Q: The target is a DUF1499 domain-containing protein from Gammaproteobacteria.

Target sequence: MTWPLLRACLIVLLSCAATKTMADERLKPCPESPNCVSSLASGDEHRIAPMSYGGDRATARLRLLAVLSQFENTEIIEDTERYLRVTVTSAVLRFIDDVTFFFDDEKALIQMRSASRSGYYDFGANRRRLEGIRQLYEQQ

Starting nanobody, numbered sequentially like the target: QVQLQESGGGLVQAGGSLRLSCAASGSNVNPILMGWYRQAPGKQREFVAISVRGNKLSAGSVKGRFTISRDNAKNTVYLQMNSLEPEDTAVYYCNVLANNEEYWGQGTQVTVSA

Computed backbone of the complex, before any changes:
Amino acid sequence: MTWPLLRACLIVLLSCAATKTMADERLKPCPESPNCVSSLASGDEHRIAPMSYGGDRATARLRLLAVLSQFENTEIIEDTERYLRVTVTSAVLRFIDDVTFFFDDEKALIQMRSASRSGYYDFGANRRRLEGIRQLYEQQ
Amino acid sequence: QVQLQESGGGLVQAGGSLRLSCAASGSNVNPILMGWYRQAPGKQREFVAISVRGNKLSAGSVKGRFTISRDNAKNTVYLQMNSLEPEDTAVYYCNVLANNEEYWGQGTQVTVSA
Repeated sequence: MTWPLLRACLIVLLSCAATKTMADERLKPCPESPNCVSSLASGDEHRIAPMSYGGDRATARLRLLAVLSQFENTEIIEDTERYLRVTVTSAVLRFIDDVTFFFDDEKALIQMRSASRSGYYDFGANRRRLEGIRQLYEQQ
Repeated sequence: QVQLQESGGGLVQAGGSLRLSCAASGSNVNPILMGWYRQAPGKQREFVAISVRGNKLSAGSVKGRFTISRDNAKNTVYLQMNSLEPEDTAVYYCNVLANNEEYWGQGTQVTVSA
């Protein structure tokens, strides 16, 4: 009579694993190269503060979209209930940076990551981008 | 209070075009952001395009085919949809941020037949 319980346990485990894997890929850790910053990073060379938001998540998300619309060469690649992902292409060297925002309702924080797809040094571009976004977001 | 009035949906063959409109009205209406989202059957609502203070932002999937525009005097946003494909079939929702609050239209159906 243990056979049905075994199947139930496997279903639960598979569900948990799938959920964790998807979340990890969107806010994956920074590589060792300096061209990545993340609010979830522990090392000072990669760490950046998250943004905080008041009010509900839906309004916070629209306010962030309004900020992002002020940046040229920006394209939305994902906009779901909790994630906003864009690409930014640099004007000079045509590098592509991936910028991800995760709305963490439990902490009322927007977790964020900005990383270059290629190269090694970004000369602080990813950090300056996120700090600029924060500055505009907080002025609203 | 802001009321949204959407129009322009319908049935069209692949390769065709449609133009959606959404007018915002009410007291103290001064929309900062006006835009469009869509939801296909069985899928999550997804971003299409926004217009804010003369700036525009659109999803990569519709870039080059869909154009958002805005008439600020009428508080109206438009979505010109060209080169429509069956995958564009969805309910299209107007979305507005005004008075620090989010408003949604009731949606207009767009159906693209093969």

A: Every structure and outcome here is computed, and none comes from an assay.

Q: Evaluate the effect of glutamine in place of the binder's Asn55 on predicted affinity.

A: Predicted affinity decreases sharply. Asn55, in CDR2, rests against the target's Ser69, while the glutamine variant cannot be placed reliably on the target. The longer amide may not fit, but without a dependable structure that is a guess.

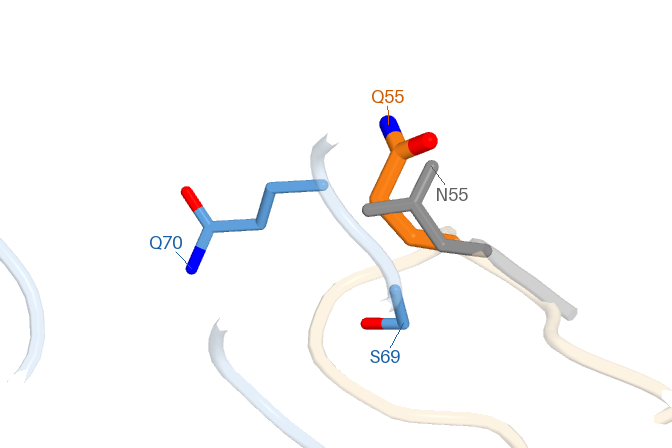
Glutamine in place of Asn55 near the target's Ser69 and Gln70, with the old side chain gray, the new one orange and target residues blue. Throughout, dashed lines are the polar contacts of just the one model drawn; the text follows the consensus of the predictions, so the two can differ.

Q: Identify the impact of valine in place of Leu57, also in CDR2.

A: Predicted binding strength decreases. Leucine lies against the target's Leu68, Ser69, Thr74 and Ile76, where a helix meets a strand. Valine keeps only Ser69 and Ile76, and the binder's Lys63 loses its salt bridge to the target's Glu75. Valine seems too short to span this patch.

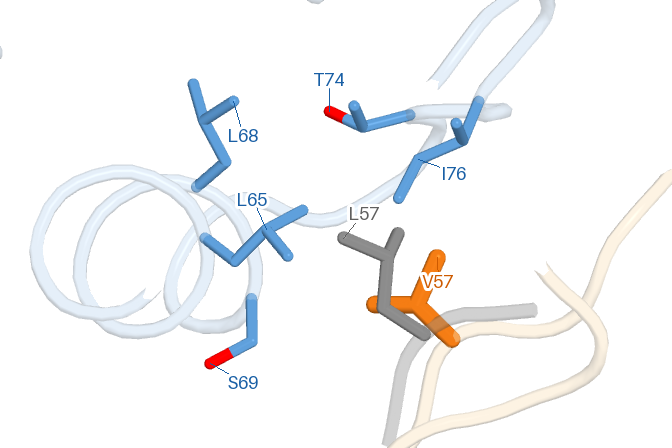
Valine in place of Leu57, with the target's Leu65, Leu68, Ser69, Thr74 and Ile76.

Q: Is binding enhanced by aspartate in place of Asn100, in CDR3?

A: Yes, it is predicted to be enhanced, and this variant becomes the parent for the next step. Asparagine grazes the target's Thr59 and Arg63, and aspartate grazes only Thr59. A negative charge near Arg63 could help, though no salt bridge appears at this step.

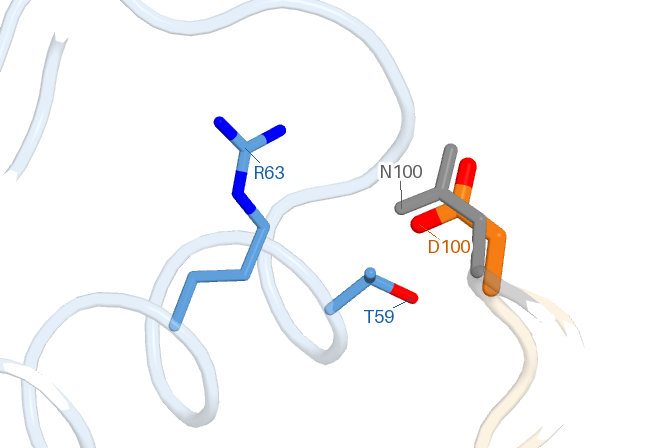
Aspartate in place of Asn100, with the target's Thr59 and Arg63.

Q: With Asp100 present, does valine in place of Leu57 weaken the interaction?

A: Yes, it weakens the modelled interaction. Valine again gives up the target's Leu68 and Thr74. The binder's Val52 gains contact with Ser69, but its Phe47 leaves Asp79, and its Ser58 and Gly60 lose their backbone hydrogen bonds to Ile76. Leucine may help hold this stretch against the target's strand.

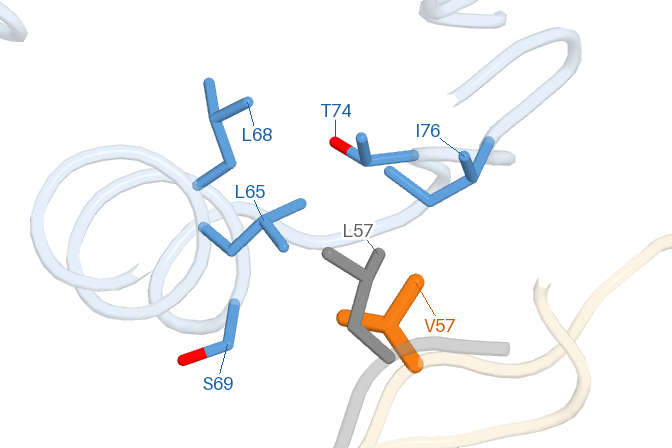
Valine in place of Leu57 in the Asp100 parent, with the target's Leu65, Leu68, Ser69, Thr74 and Ile76.

Q: Can you tell me whether binding gets worse or better with arginine in place of Leu33, in CDR1?

A: Much worse, according to the prediction. Leucine sits on Leu62 and Ala66 of the target's helix, and with arginine no trustworthy arrangement of the complex emerges. A long, charged side chain is probably a poor match for that nonpolar surface.

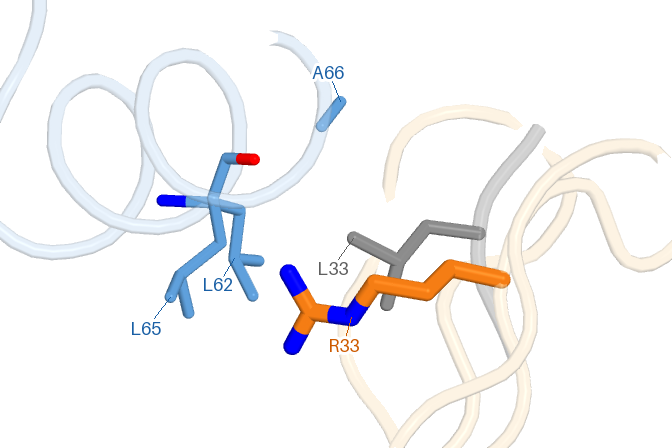
Arginine in place of Leu33, with the target's Leu62, Leu65 and Ala66.

Q: Does the variant with tyrosine in place of Ser58, in CDR2, bind better or worse than the parent?

A: Better; predicted binding improves, and Tyr58 is carried forward. Both residues make the same backbone hydrogen bond with the target's Ile76, and the ring adds no contact, so the contacts do not explain the gain. Tyrosine favors extended backbones and might steady this segment.

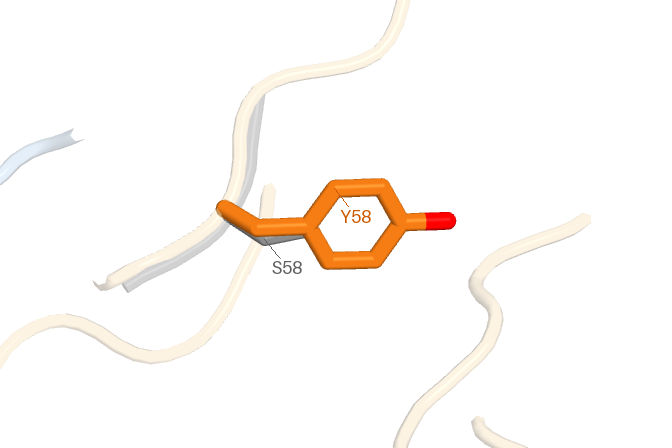
Tyrosine in place of Ser58, with no target residue close enough to be drawn.

Q: Evaluate the effect of glutamine in place of Leu97, in CDR3.

A: Predicted affinity decreases. Both side chains lie against the target's Leu62, so the contact survives while its chemistry changes. A polar amide is presumably a poorer partner for that leucine than another hydrocarbon side chain.

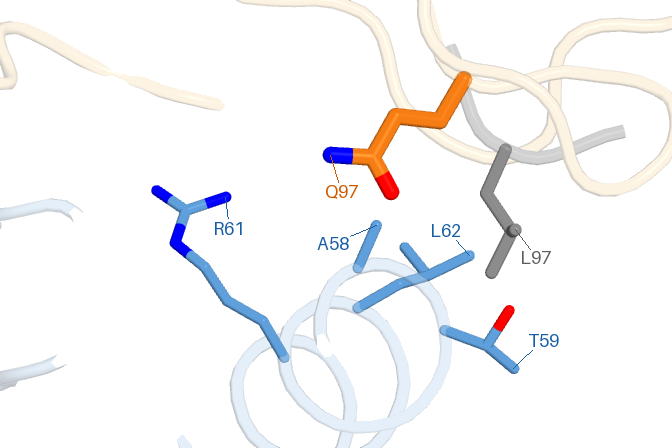
Glutamine in place of Leu97, with the target's Ala58, Thr59, Arg61 and Leu62.

Q: Identify the impact of lysine in place of Ile50, in CDR2.

A: Predicted binding strength decreases greatly. Isoleucine nestles against the target's Leu65, whereas the lysine variant has no dependable bound structure. The likely trouble is burying a charge in a hydrophobic contact with nothing to balance it.

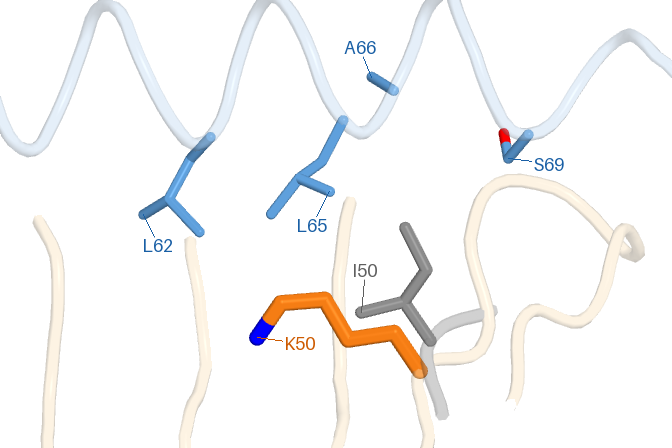
Lysine in place of Ile50, with the target's Leu62, Leu65, Ala66 and Ser69.

Q: Is binding enhanced by valine in place of Ala59, in CDR2?

A: No, it is essentially unaltered in the prediction, and the parent keeps alanine. Either residue only brushes the target's Ile76, so the extra methyl groups appear to find little to grip.

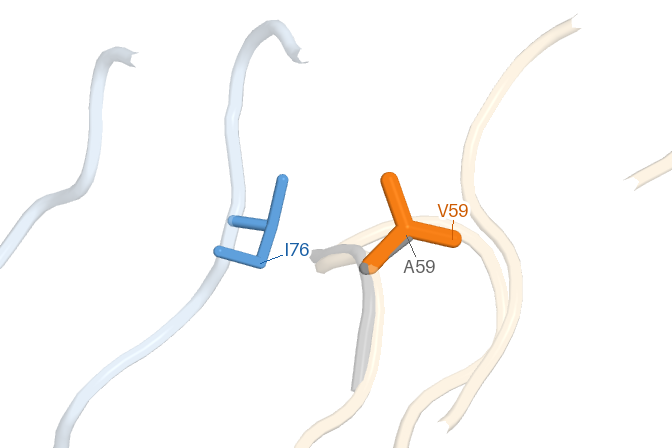
Valine in place of Ala59, with the target's Ile76.

Q: Does aspartate in place of Glu102, in CDR3, weaken the interaction?

A: Yes, it weakens the predicted interaction severely. Glutamate forms a salt bridge with the target's Arg61 and leans on Leu62. Aspartate keeps only the Leu62 contact. The binder's Tyr37 also loses its hydrogen bond to Arg61, while its Asn95 gains contact with Leu62. The charge is unchanged, so reach seems to be what matters.

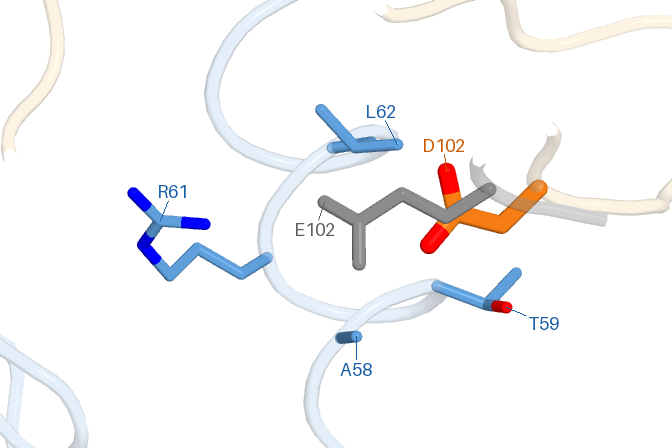
Aspartate in place of Glu102, with the target's Ala58, Thr59, Arg61 and Leu62.

Q: Does binding get worse or better with phenylalanine in place of Ile32, in CDR1?

A: Better, the prediction says, and Phe32 joins Asp100 and Tyr58 in the parent. Isoleucine has no consistent contact with the target, but phenylalanine settles onto its Ala66. The larger ring probably reaches nonpolar helix surface that the small alanine leaves accessible.

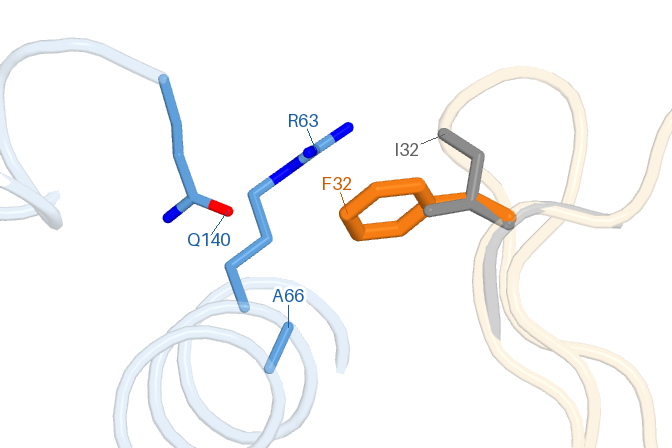
Phenylalanine in place of Ile32, with the target's Arg63, Ala66 and Gln140.

Q: With Phe32 present, does glutamine in place of Leu97 bind better or worse than the parent?

A: Worse; predicted binding drops steeply. In this parent, Leu97 touches the target's Arg63 as well as Leu62, and the binder's Asp100 forms a salt bridge with Arg63. Glutamine retains only Leu62, and that bridge disappears. Leucine may now also help position the arginine, which would explain the larger penalty.

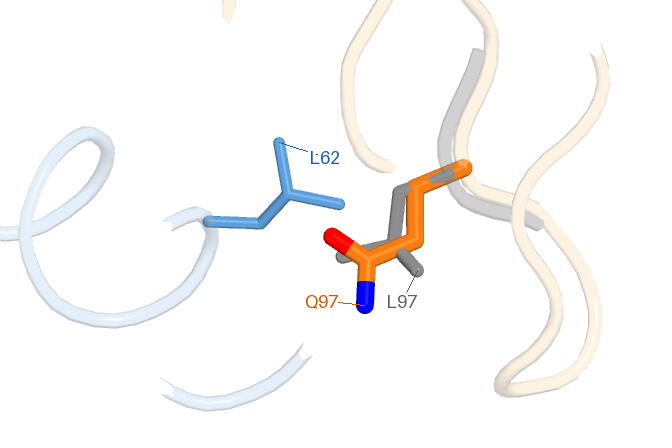
Glutamine in place of Leu97 beside the target's Leu62, with the old binder laid onto the new pose.

Q: Evaluate the effect of tyrosine in place of Leu33.

A: Predicted affinity decreases sharply. Tyrosine touches the target's Leu62 just as leucine does, so the contacts alone give no reason. Taken with the arginine result, this suggests a site that suits a compact nonpolar side chain over larger, more polar ones.

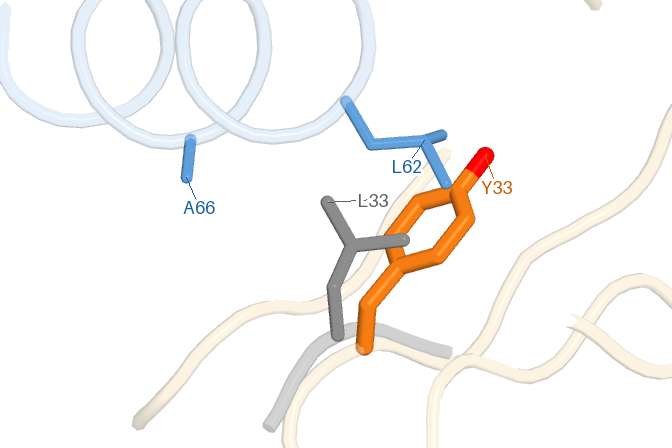
Tyrosine in place of Leu33, with the target's Leu62 and Ala66.

Q: Identify the impact of glutamine in place of Leu57.

A: Predicted binding strength falls a long way. Glutamine keeps the target's Ser69 and hydrogen bonds to the backbone of Phe71, but abandons Leu68, Thr74 and Ile76. The binder's Phe47 loses Leu65, its Tyr58 loses the backbone bond to Ile76, and its Lys63 no longer rests on Glu75, although its Asn95 gains Leu62. The new hydrogen bond apparently cannot repay the lost packing.

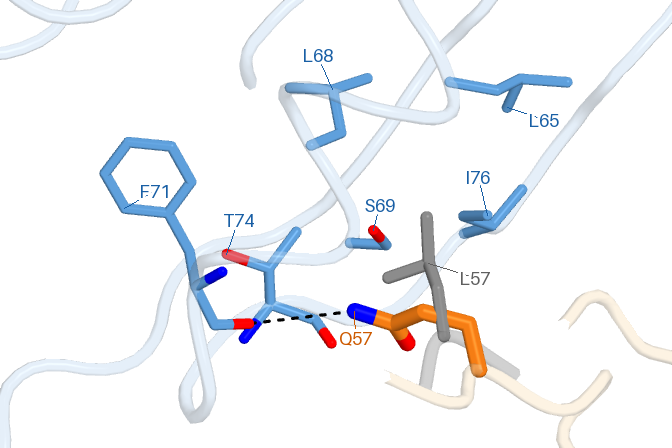
Glutamine in place of Leu57, with the target's Leu65, Leu68, Ser69, Phe71, Thr74 and Ile76.

Q: Is binding enhanced by isoleucine in place of Val52, in CDR2?

A: No, it is greatly diminished in the prediction. Both residues sit against the target's Ala66, so the contacts leave the loss unexplained. The space may be too tight for an extra carbon.

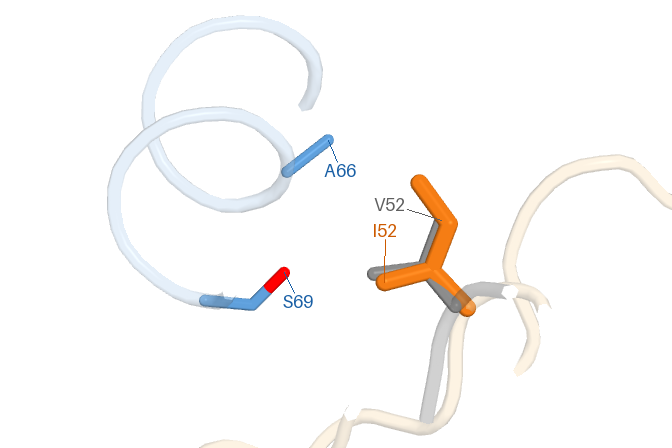
Isoleucine in place of Val52, with the target's Ala66 and Ser69.

Q: Does isoleucine in place of Leu57 weaken the interaction?

A: Yes, it weakens the computed interaction. Isoleucine keeps leucine's contacts with the target's Leu68, Ser69, Thr74 and Ile76, so no missing partner accounts for it. Like valine, it branches next to the backbone, which may fit less well. Together with glutamine, these results suggest that both leucine's shape and its nonpolar character count.

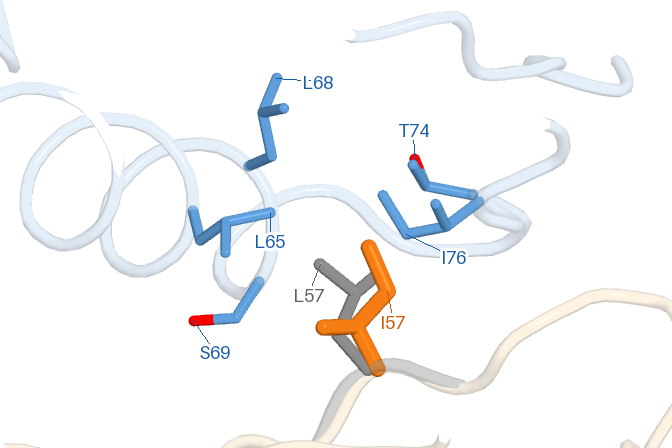
Isoleucine in place of Leu57, with the target's Leu65, Leu68, Ser69, Thr74 and Ile76.

Q: Which design is best overall?

A: The one carrying Phe32, Tyr58 and Asp100. It is predicted to bind far better than the starting nanobody, and its interface is modelled with confidence.

Final sequence: QVQLQESGGGLVQAGGSLRLSCAASGSNVNPFLMGWYRQAPGKQREFVAISVRGNKLYAGSVKGRFTISRDNAKNTVYLQMNSLEPEDTAVYYCNVLANDEEYWGQGTQVTVSA

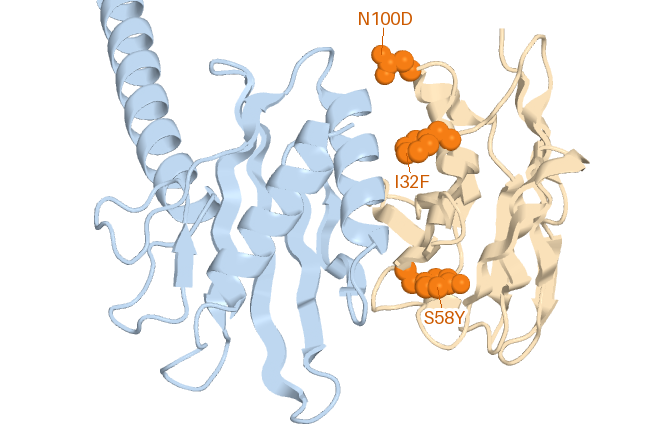
The whole final complex, with the target pale blue, the binder pale orange and the side chains that differ from the start as orange spheres.

Q: What does this target want from a binder?

A: The predictions favor closely fitted nonpolar side chains along the target's helix: the binder's Leu33 and Leu97 on Leu62, Ile50 and Phe47 on Leu65, and Val52 and Phe32 on Ala66. They prefer leucine at binder position 57, spanning the target's helix and strand, and the shorter amide, asparagine, at 55 beside the target's Ser69.

Around this core they favor complementary polar groups. The binder's Glu102 reaches Arg61, its Asp100 pairs with Arg63, and its Lys63 pairs with Glu75. Its framework Tyr37 hydrogen bonds to Arg61 and Asp79, while Tyr58 and Gly60 bond backbone to backbone with Ile76. Tyr37, Phe47, Gly60 and Lys63 are never edited, so their roles rest on modelled contacts alone. Binder position 59 takes alanine or valine about equally.

The predictions argue against charged or polar replacements at binder positions 33, 50, 57 and 97, against enlarging Val52 or Asn55, and against shortening Glu102. Even conservative swaps can be costly where the fit appears close.